Designing a minibinder for a Desulfovibrio helix-turn-helix transcriptional regulator

Target sequence: MQEKDSLNWAMASVIYEARKAAGLTQVELADFSGLSKPYVSGLERGNINASVFALVRVAEVLKVSPAELMARVEREIAKGPAKPQKETGRPKG

Starting binder, 64 residues: DNDPSAEIAKILAKFLLEQLKEAKKKSKGKYSKKTKKSLKEFEKTFERYYSIAKEKGFSDKDFQ

Predicted starting complex, target first:
């Protein structure tokens, strides 16, 4: 669970920054990748565990190789939590 | 050169393994030529992270 949260936040950050660098809106990314706008929005909010099919489509549209996309995610995880975490419940102890 | 820690490599290898298994199950290997190429790139990326995790003491048990 904690591992997936770190992955999802890192993925969100990487996709957001790559989309902004490409000059695309979320709607445009969704349209070009064949994903729904809610799916793209959820990816960028860290709410979705991206499927490899979604990553293939997004990488194509954003012109980032699969290896480079994962390298960016790797580096983002290594930085620690960079985005504000929504008030998702931690287990109460 | 910034190889990831074993912890990060484990996270990414586990993610890629799960998603690649789902992709192969779902389509039974029926992909466009471009999609197949990209999936191979993700498979190579998985192998890199898996190798890093194993070199740093990660065991197959941690993959469960």
């Amino acid at each position: 669970m904690q591992e997936k949260d770190s992955l999802n936040w890192a993925m969100a950050s990487v996709i957001y920054e790559a989309r902004k660098a490409a000059g695309l809106t979320q709607v445009e990314l969704a349209d070009f990748s064949g994903l729904s706008k809610p799916y793209v929005s959820g990816l960028e909010r860290g709410n979705i565990n991206a499927s490899v099919f979604a990553l293939v489509r997004v990488a194509e549209v954003l012109k980032v190789s699969p290896a480079e996309l994962m390298a960016r995610v790797e580096r983002e995880i290594a930085k620690g939590p960079a985005k504000p975490q929504k008030e998702t419940g931690r287990p109460k102890g | 050169d910034n190889d990831p820690s074993a912890e990060i490599a484990k996270i990414l290898a586990k993610f890629l393994l799960e998603q690649l298994k789902e992709a192969k199950k779902k389509s039974k290997g029926k992909y466009s030529k471009k999609t197949k190429k990209s999936l191979k790139e993700f498979e190579k990326t998985f192998e890199r992270y898996y190798s890093i995790a194993k070199e740093k003491g990660f065991s197959d048990k941690d993959f469960q």

Two binder helices lie across a site that combines nonpolar target residues, including L7, M11, V52, F53, L55, V56, P66 and M70, with the acidic E3, E60 and E74. All structures and outcomes here come from computation, not from experiment.

Each variant is made from, and compared with, the working design, meaning the best so far. Swapped residues belong to the binder, and the residues they touch belong to the target.

1. Q: N2 grazes target E74, and Q19, in the first helix, rests on S51 and V52. What do N2->H and Q19->V do?

A: Predicted binding is about the same, so the starting design stays. H2 still grazes E74, while V19 meets V52 and L55. Any nonpolar gain may be offset by contacts lost elsewhere with target F53 and E60.

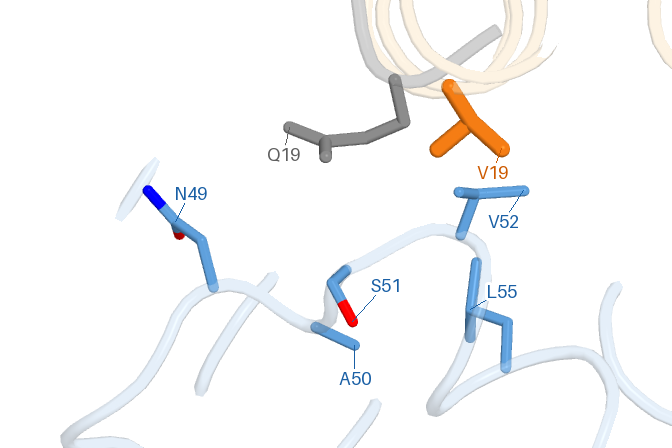
Q19->V beside target S51, V52 and L55, with the old side chain gray, the new one orange and target residues blue. Here and below, any dashes link polar atoms that lie close in one sampled model; some don't hold up in repeat predictions, and the text doesn't count them.

2. Q: E7 has no steady partner, and L12 lies against target E74 and I77. What follows from E7->R and L12->N?

A: The variant is predicted to bind about as well and is not kept. R7 stays free and N12 shifts to M70. Binder I8 and I11 gain contacts, perhaps compensating for the lost leucine.

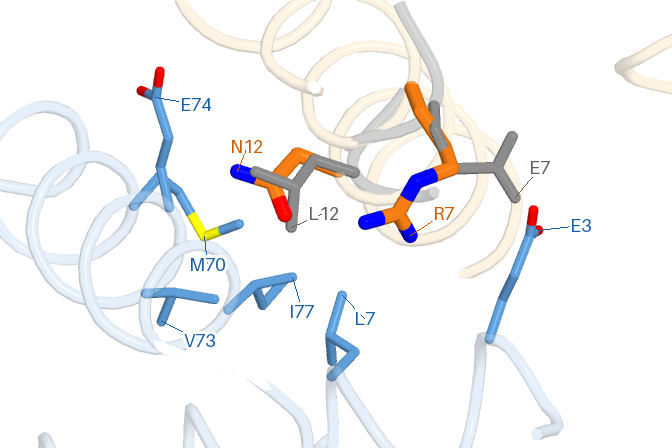
L12->N and E7->R, with target M70, E74 and I77.

3. Q: F15 sits among target L7, M11, N49, A50, L55 and M70, L16 touches M70, and F42 covers V52, L55, V56, P66 and M70. How do F15->H, L16->I and F42->Y fare?

A: Predicted binding is far weaker, and the binder cannot be placed reliably. Added polarity or altered shape may disturb the nonpolar center, though no single swap can be blamed.

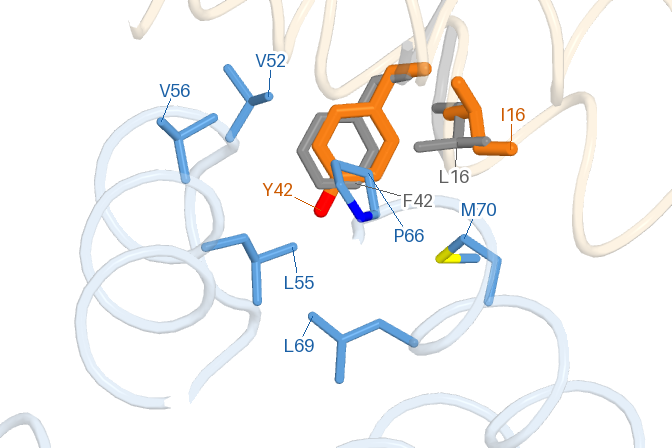
F42->Y and L16->I, with target V52, L55, V56 and M70.

4. Q: E18 brushes the target's K4, and Y49, in the second helix, hydrogen-bonds to E74. What happens with E18->F and Y49->R?

A: This variant is expected to be a weaker binder. F18 finds no lasting partner, and R49 forms a salt bridge with E74. That pairing may not make up for binder L12 losing I77 and binder F15 losing M70.

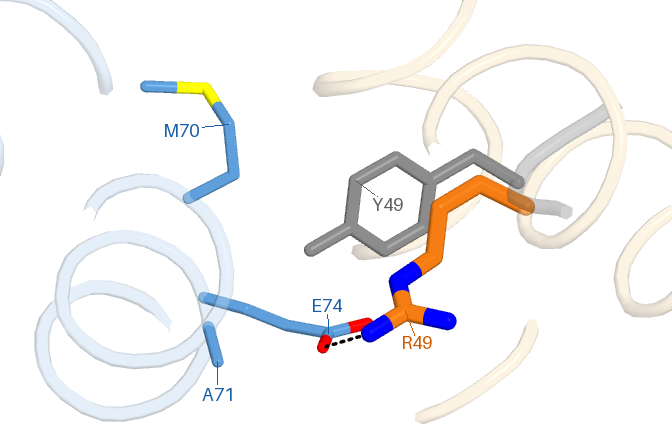
Y49->R near target M70, A71 and E74.

5. Q: F15 occupies the patch around target L7 and M11, E18 skims the target's K4, and S38 touches V56. What comes of F15->I, E18->Y and S38->W?

A: The variant is predicted to bind far worse, with no dependable bound arrangement. Losing the ring at 15 or crowding position 38 could be responsible.

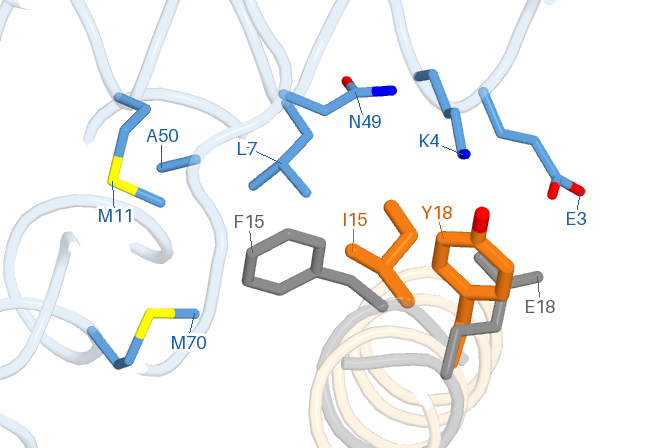
F15->I and E18->Y, with target K4, L7, M11 and N49.

6. Q: P4 touches target E74, K10 pairs with E3, and F15 lies beside A50 in its largely nonpolar patch. What do P4->K, K10->R and F15->Y bring?

A: Predicted binding is stronger, and all three swaps enter the working design. K4 hydrogen-bonds to the backbone of A78, and R10 keeps the E3 salt bridge. Y15 retains the ring's contacts and adds a hydrogen bond to the backbone of A50. The new bonds plausibly help, but their shares cannot be separated.

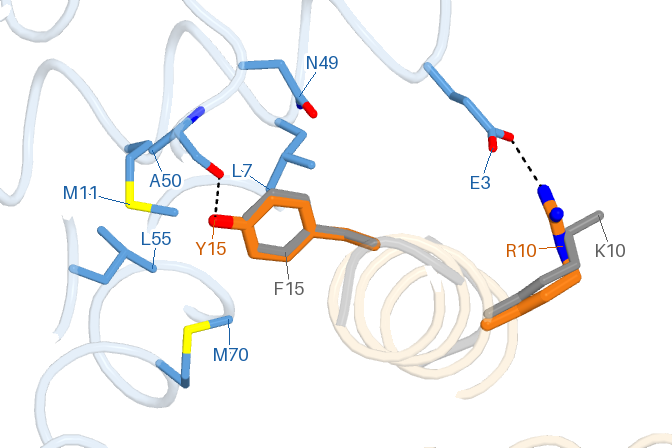
F15->Y and K10->R, with target E3, L7, M11 and A50.

7. Q: In the second helix, E41 touches target P66, and F42 spans the surface from V52 to M70. What is the effect of E41->K and F42->Q?

A: The variant is predicted to bind far more weakly. No trustworthy complex emerges. Polar glutamine is probably a poor substitute for a ring on this greasy surface, although the charge reversal may also matter.

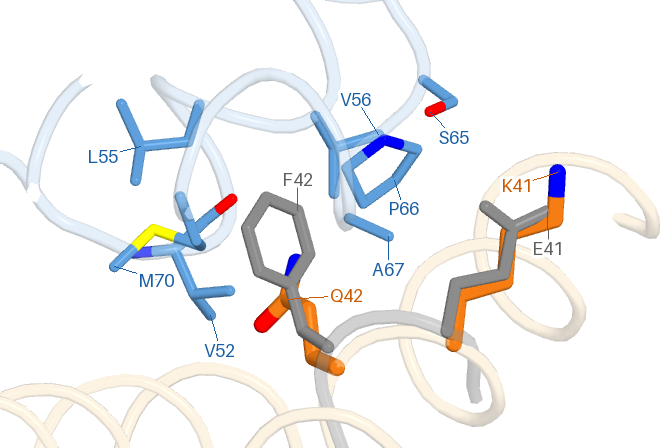
F42->Q and E41->K laid onto the earlier design's pose, with target V52, V56, P66 and M70.

8. Q: Y31, in the binder's loop, leans on target F53, and S38 reaches only V56. How do Y31->L and S38->M turn out?

A: The pair is predicted to bind more tightly, and both swaps are carried forward. L31 keeps F53, while M38 extends across V56, A59, E60 and P66. Methionine's long, flexible chain likely covers surface that serine cannot reach, though leucine may contribute too.

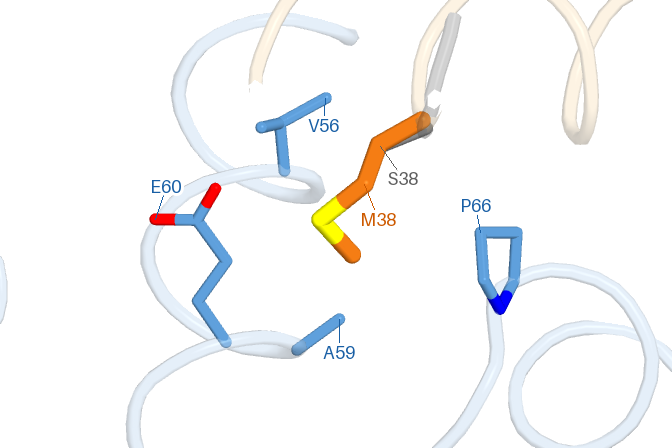
S38->M with target V56, A59, E60 and P66.

9. Q: K26 has no regular contact, T35 touches target F53, and Y49 hydrogen-bonds to E74 and the backbone of M70. What about K26->E, T35->E and Y49->N?

A: Predicted binding is much weaker. E26 only grazes F53, E35 meets V56 and forms a salt bridge with R57, and N49 loses touch with the target. Asparagine may be too short to do the tyrosine's job.

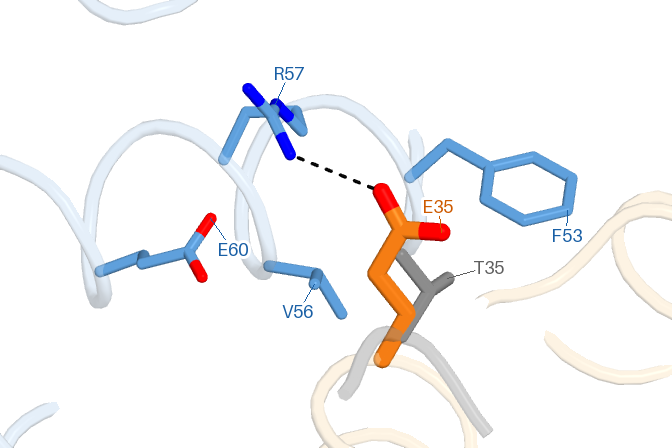
T35->E among target F53, V56, R57 and E60.

10. Q: E18, in the first helix, now makes no steady contact with the target. What does E18->K do alone?

A: The variant is expected to be a stronger binder and becomes the working design. K18 has no steady partner either, so contacts do not explain the gain. A longer-range effect of the reversed charge is one possibility.

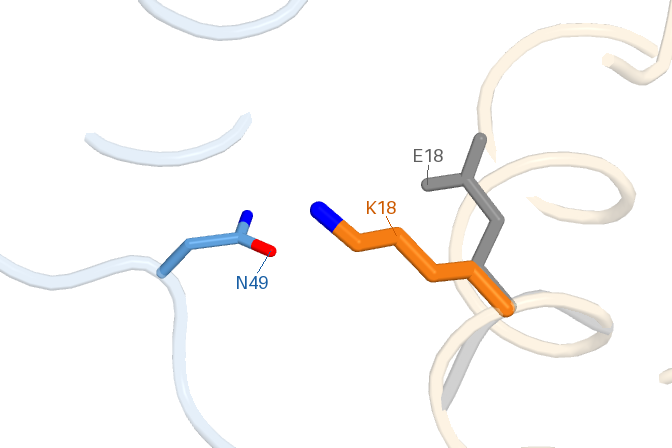
E18->K with target N49.

11. Q: L16 rests on target M70, and Y49 lies along E74 and hydrogen-bonds to it. What results from L16->M and Y49->L?

A: The design is predicted to bind far worse, and its position on the target is uncertain. Leucine cannot supply tyrosine's hydrogen bond, and methionine may fit differently at 16, so either swap could be costly.

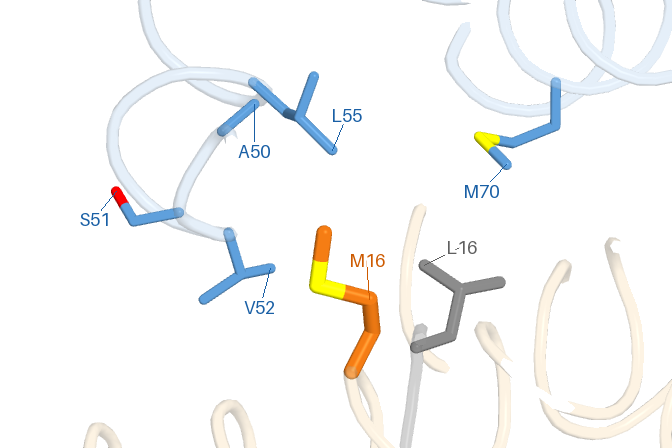
L16->M near target V52, L55 and M70.

12. Q: R10 pairs with target E3, K18 is free, and T45 touches M70. How does binding respond to R10->K, K18->D and T45->I?

A: A much weaker binder is expected. I45 reaches P66 and A67 as well as M70, but K10 hardly meets E3, and binder K14 loses its own E3 salt bridge. D18 stays free. The lost pairings and the return of negative charge at 18 may outweigh the added packing.

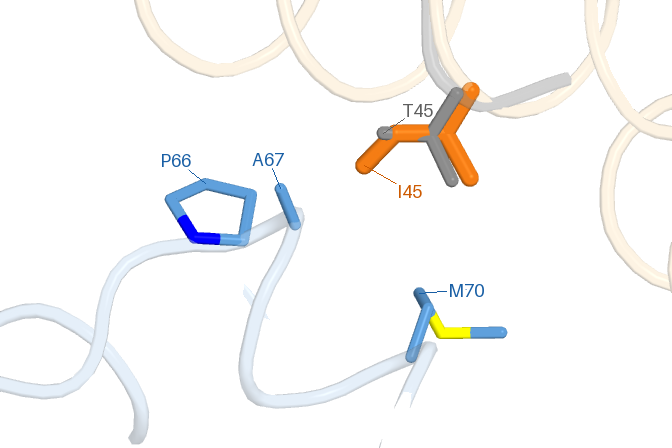
T45->I with target P66, A67 and M70.

13. Q: E7 is free, K34 forms a salt bridge with target E60, and M38 covers V56, A59 and P66. What do E7->D, K34->Y and M38->Q change?

A: Predicted binding is weaker. D7 remains free, Y34 touches E60 without the charge pairing, and Q38 keeps V56 and P66 but loses A59. Both the missing charge and the more polar chain at 38 are plausible causes.

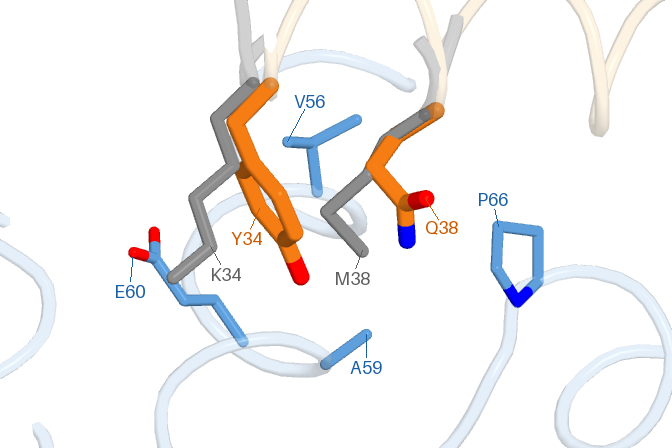
M38->Q and K34->Y, with target V56, A59, E60 and P66.

14. Q: L16 sits against target M70. What happens with L16->V alone?

A: The variant is predicted to bind far more weakly. V16 scarcely reaches M70, and binder L20, M38 and L39 lose contact with target V52, A59 and V56, respectively. Valine is shorter and less suited to helices, so it may loosen packing well beyond its own position.

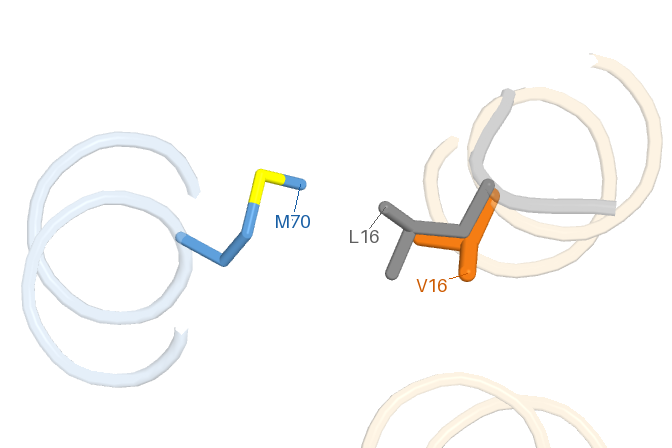
L16->V beside target M70.

15. Q: L31 touches target F53, and E41 touches P66. Where do L31->Q and E41->F lead?

A: This combination is predicted to bind worse. F41 adds A67, but Q31 lets go of F53, and binder Y15 and L20 lose M70 and V52, respectively. The loop may need a nonpolar side chain against F53, or the new ring may shift the helices.

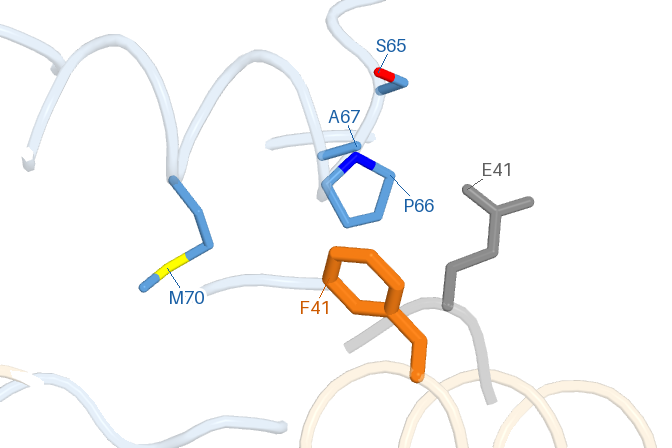
E41->F with target S65, P66, A67 and M70.

16. Q: L12 lies against target E74, while K14 and K34 form salt bridges with E3 and E60, respectively. What follows from L12->D, K14->R and K34->Y?

A: Predicted binding is far weaker, with no reliable placement of the binder. Since neutral asparagine is tolerated at 12 in variant 2, repulsion between aspartate and E74 is a reasonable suspect. Removing the charge at 34 may add to the cost.

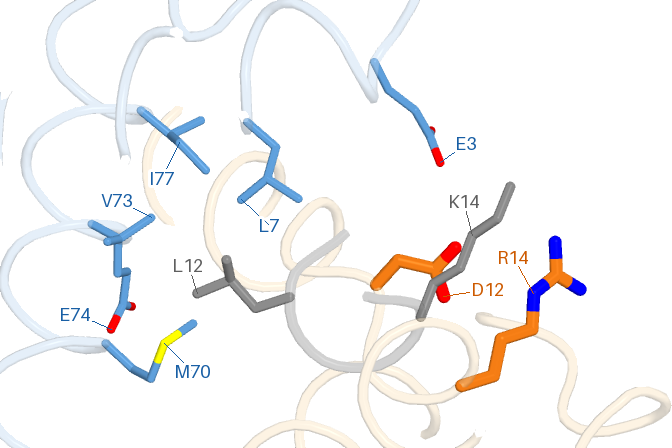
L12->D and K14->R laid onto the earlier design's pose, with target E3, M70 and E74.

17. Q: E7 lacks a steady partner, and Q19 hydrogen-bonds to target N49 and touches V52. How do E7->Y and Q19->V fare?

A: The variant is expected to be a weaker binder. Y7 hydrogen-bonds to E3, but binder K14 loses its salt bridge there. V19 touches S51 and V52 without bonding to N49. Variant 1 has no such bond to give up, which may explain why valine seems harmless there.

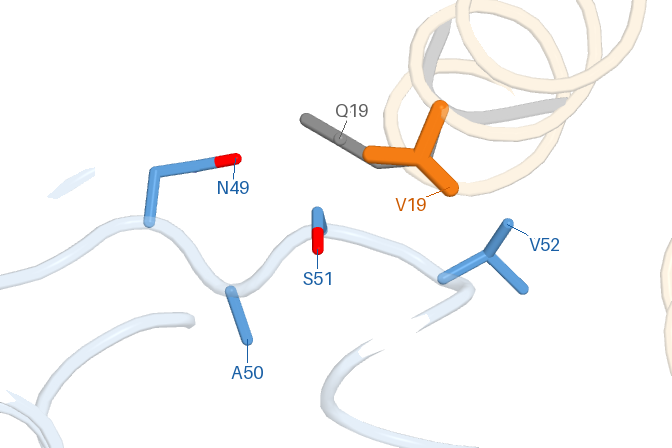
Q19->V with target N49, A50, S51 and V52.

18. Q: Binder K4 and Y15 hydrogen-bond to the backbones of target A78 and A50, respectively, and R10 pairs with E3. What do K4->I, R10->K and Y15->F do?

A: The result is predicted to bind far worse. I4 rests on E74, K10 leaves E3, and F15 keeps L7, M11, L55 and M70 but loses N49 and A50. This echoes variant 6, suggesting that these polar contacts matter as a group.

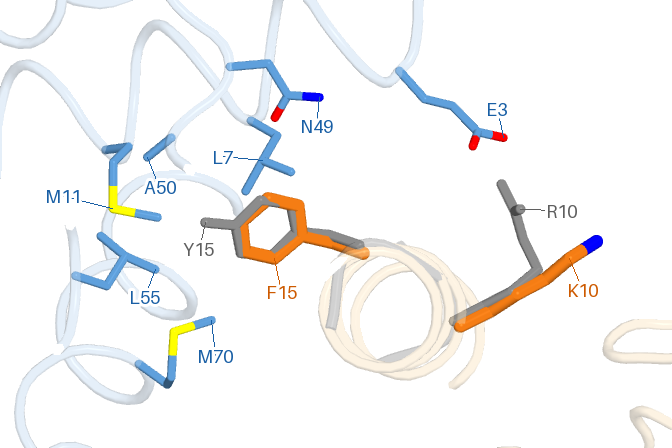
Y15->F and R10->K, with target E3, M11, N49 and A50.

The best design overall is variant 10, which carries P4->K, K10->R, F15->Y, E18->K, Y31->L and S38->M. It is predicted to bind far better than the start, and its interface is modelled with confidence.

Final sequence: DNDKSAEIARILAKYLLKQLKEAKKKSKGKLSKKTKKMLKEFEKTFERYYSIAKEKGFSDKDFQ

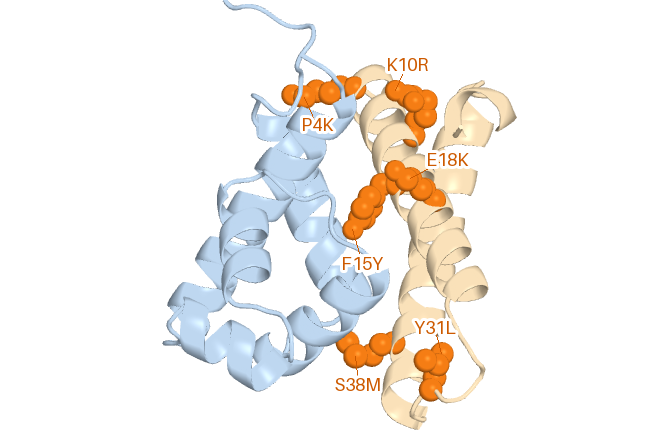
The whole final complex, with the target pale blue, the binder pale orange and side chains that differ from the start as orange spheres.

For this target, the predictions favor a well-filled nonpolar center, with binder Y15 and F42 against target L55 and M70, and leucine at 16 reaching M70. Beside it, they favor methionine at 38 over V56, A59 and P66, and a nonpolar residue at 31 against F53.

Around the rim, they favor positive binder side chains facing target acids: R10 and K14 at E3, and K34 at E60. Hydrogen bonds from binder K4, Y15, Q19 and Y49 to target A78, A50, N49 and E74, respectively, complete the interface. Lysine is also preferred to glutamate at 18, despite making no steady contact.

The predictions argue against shortening L16, giving up the rings at 15, 42 or 49, placing an acid at 12, and trading established polar bonds for extra surface contact. Only the lessons at 16 and 18 rest on single swaps, and the others are inferred from swaps made together.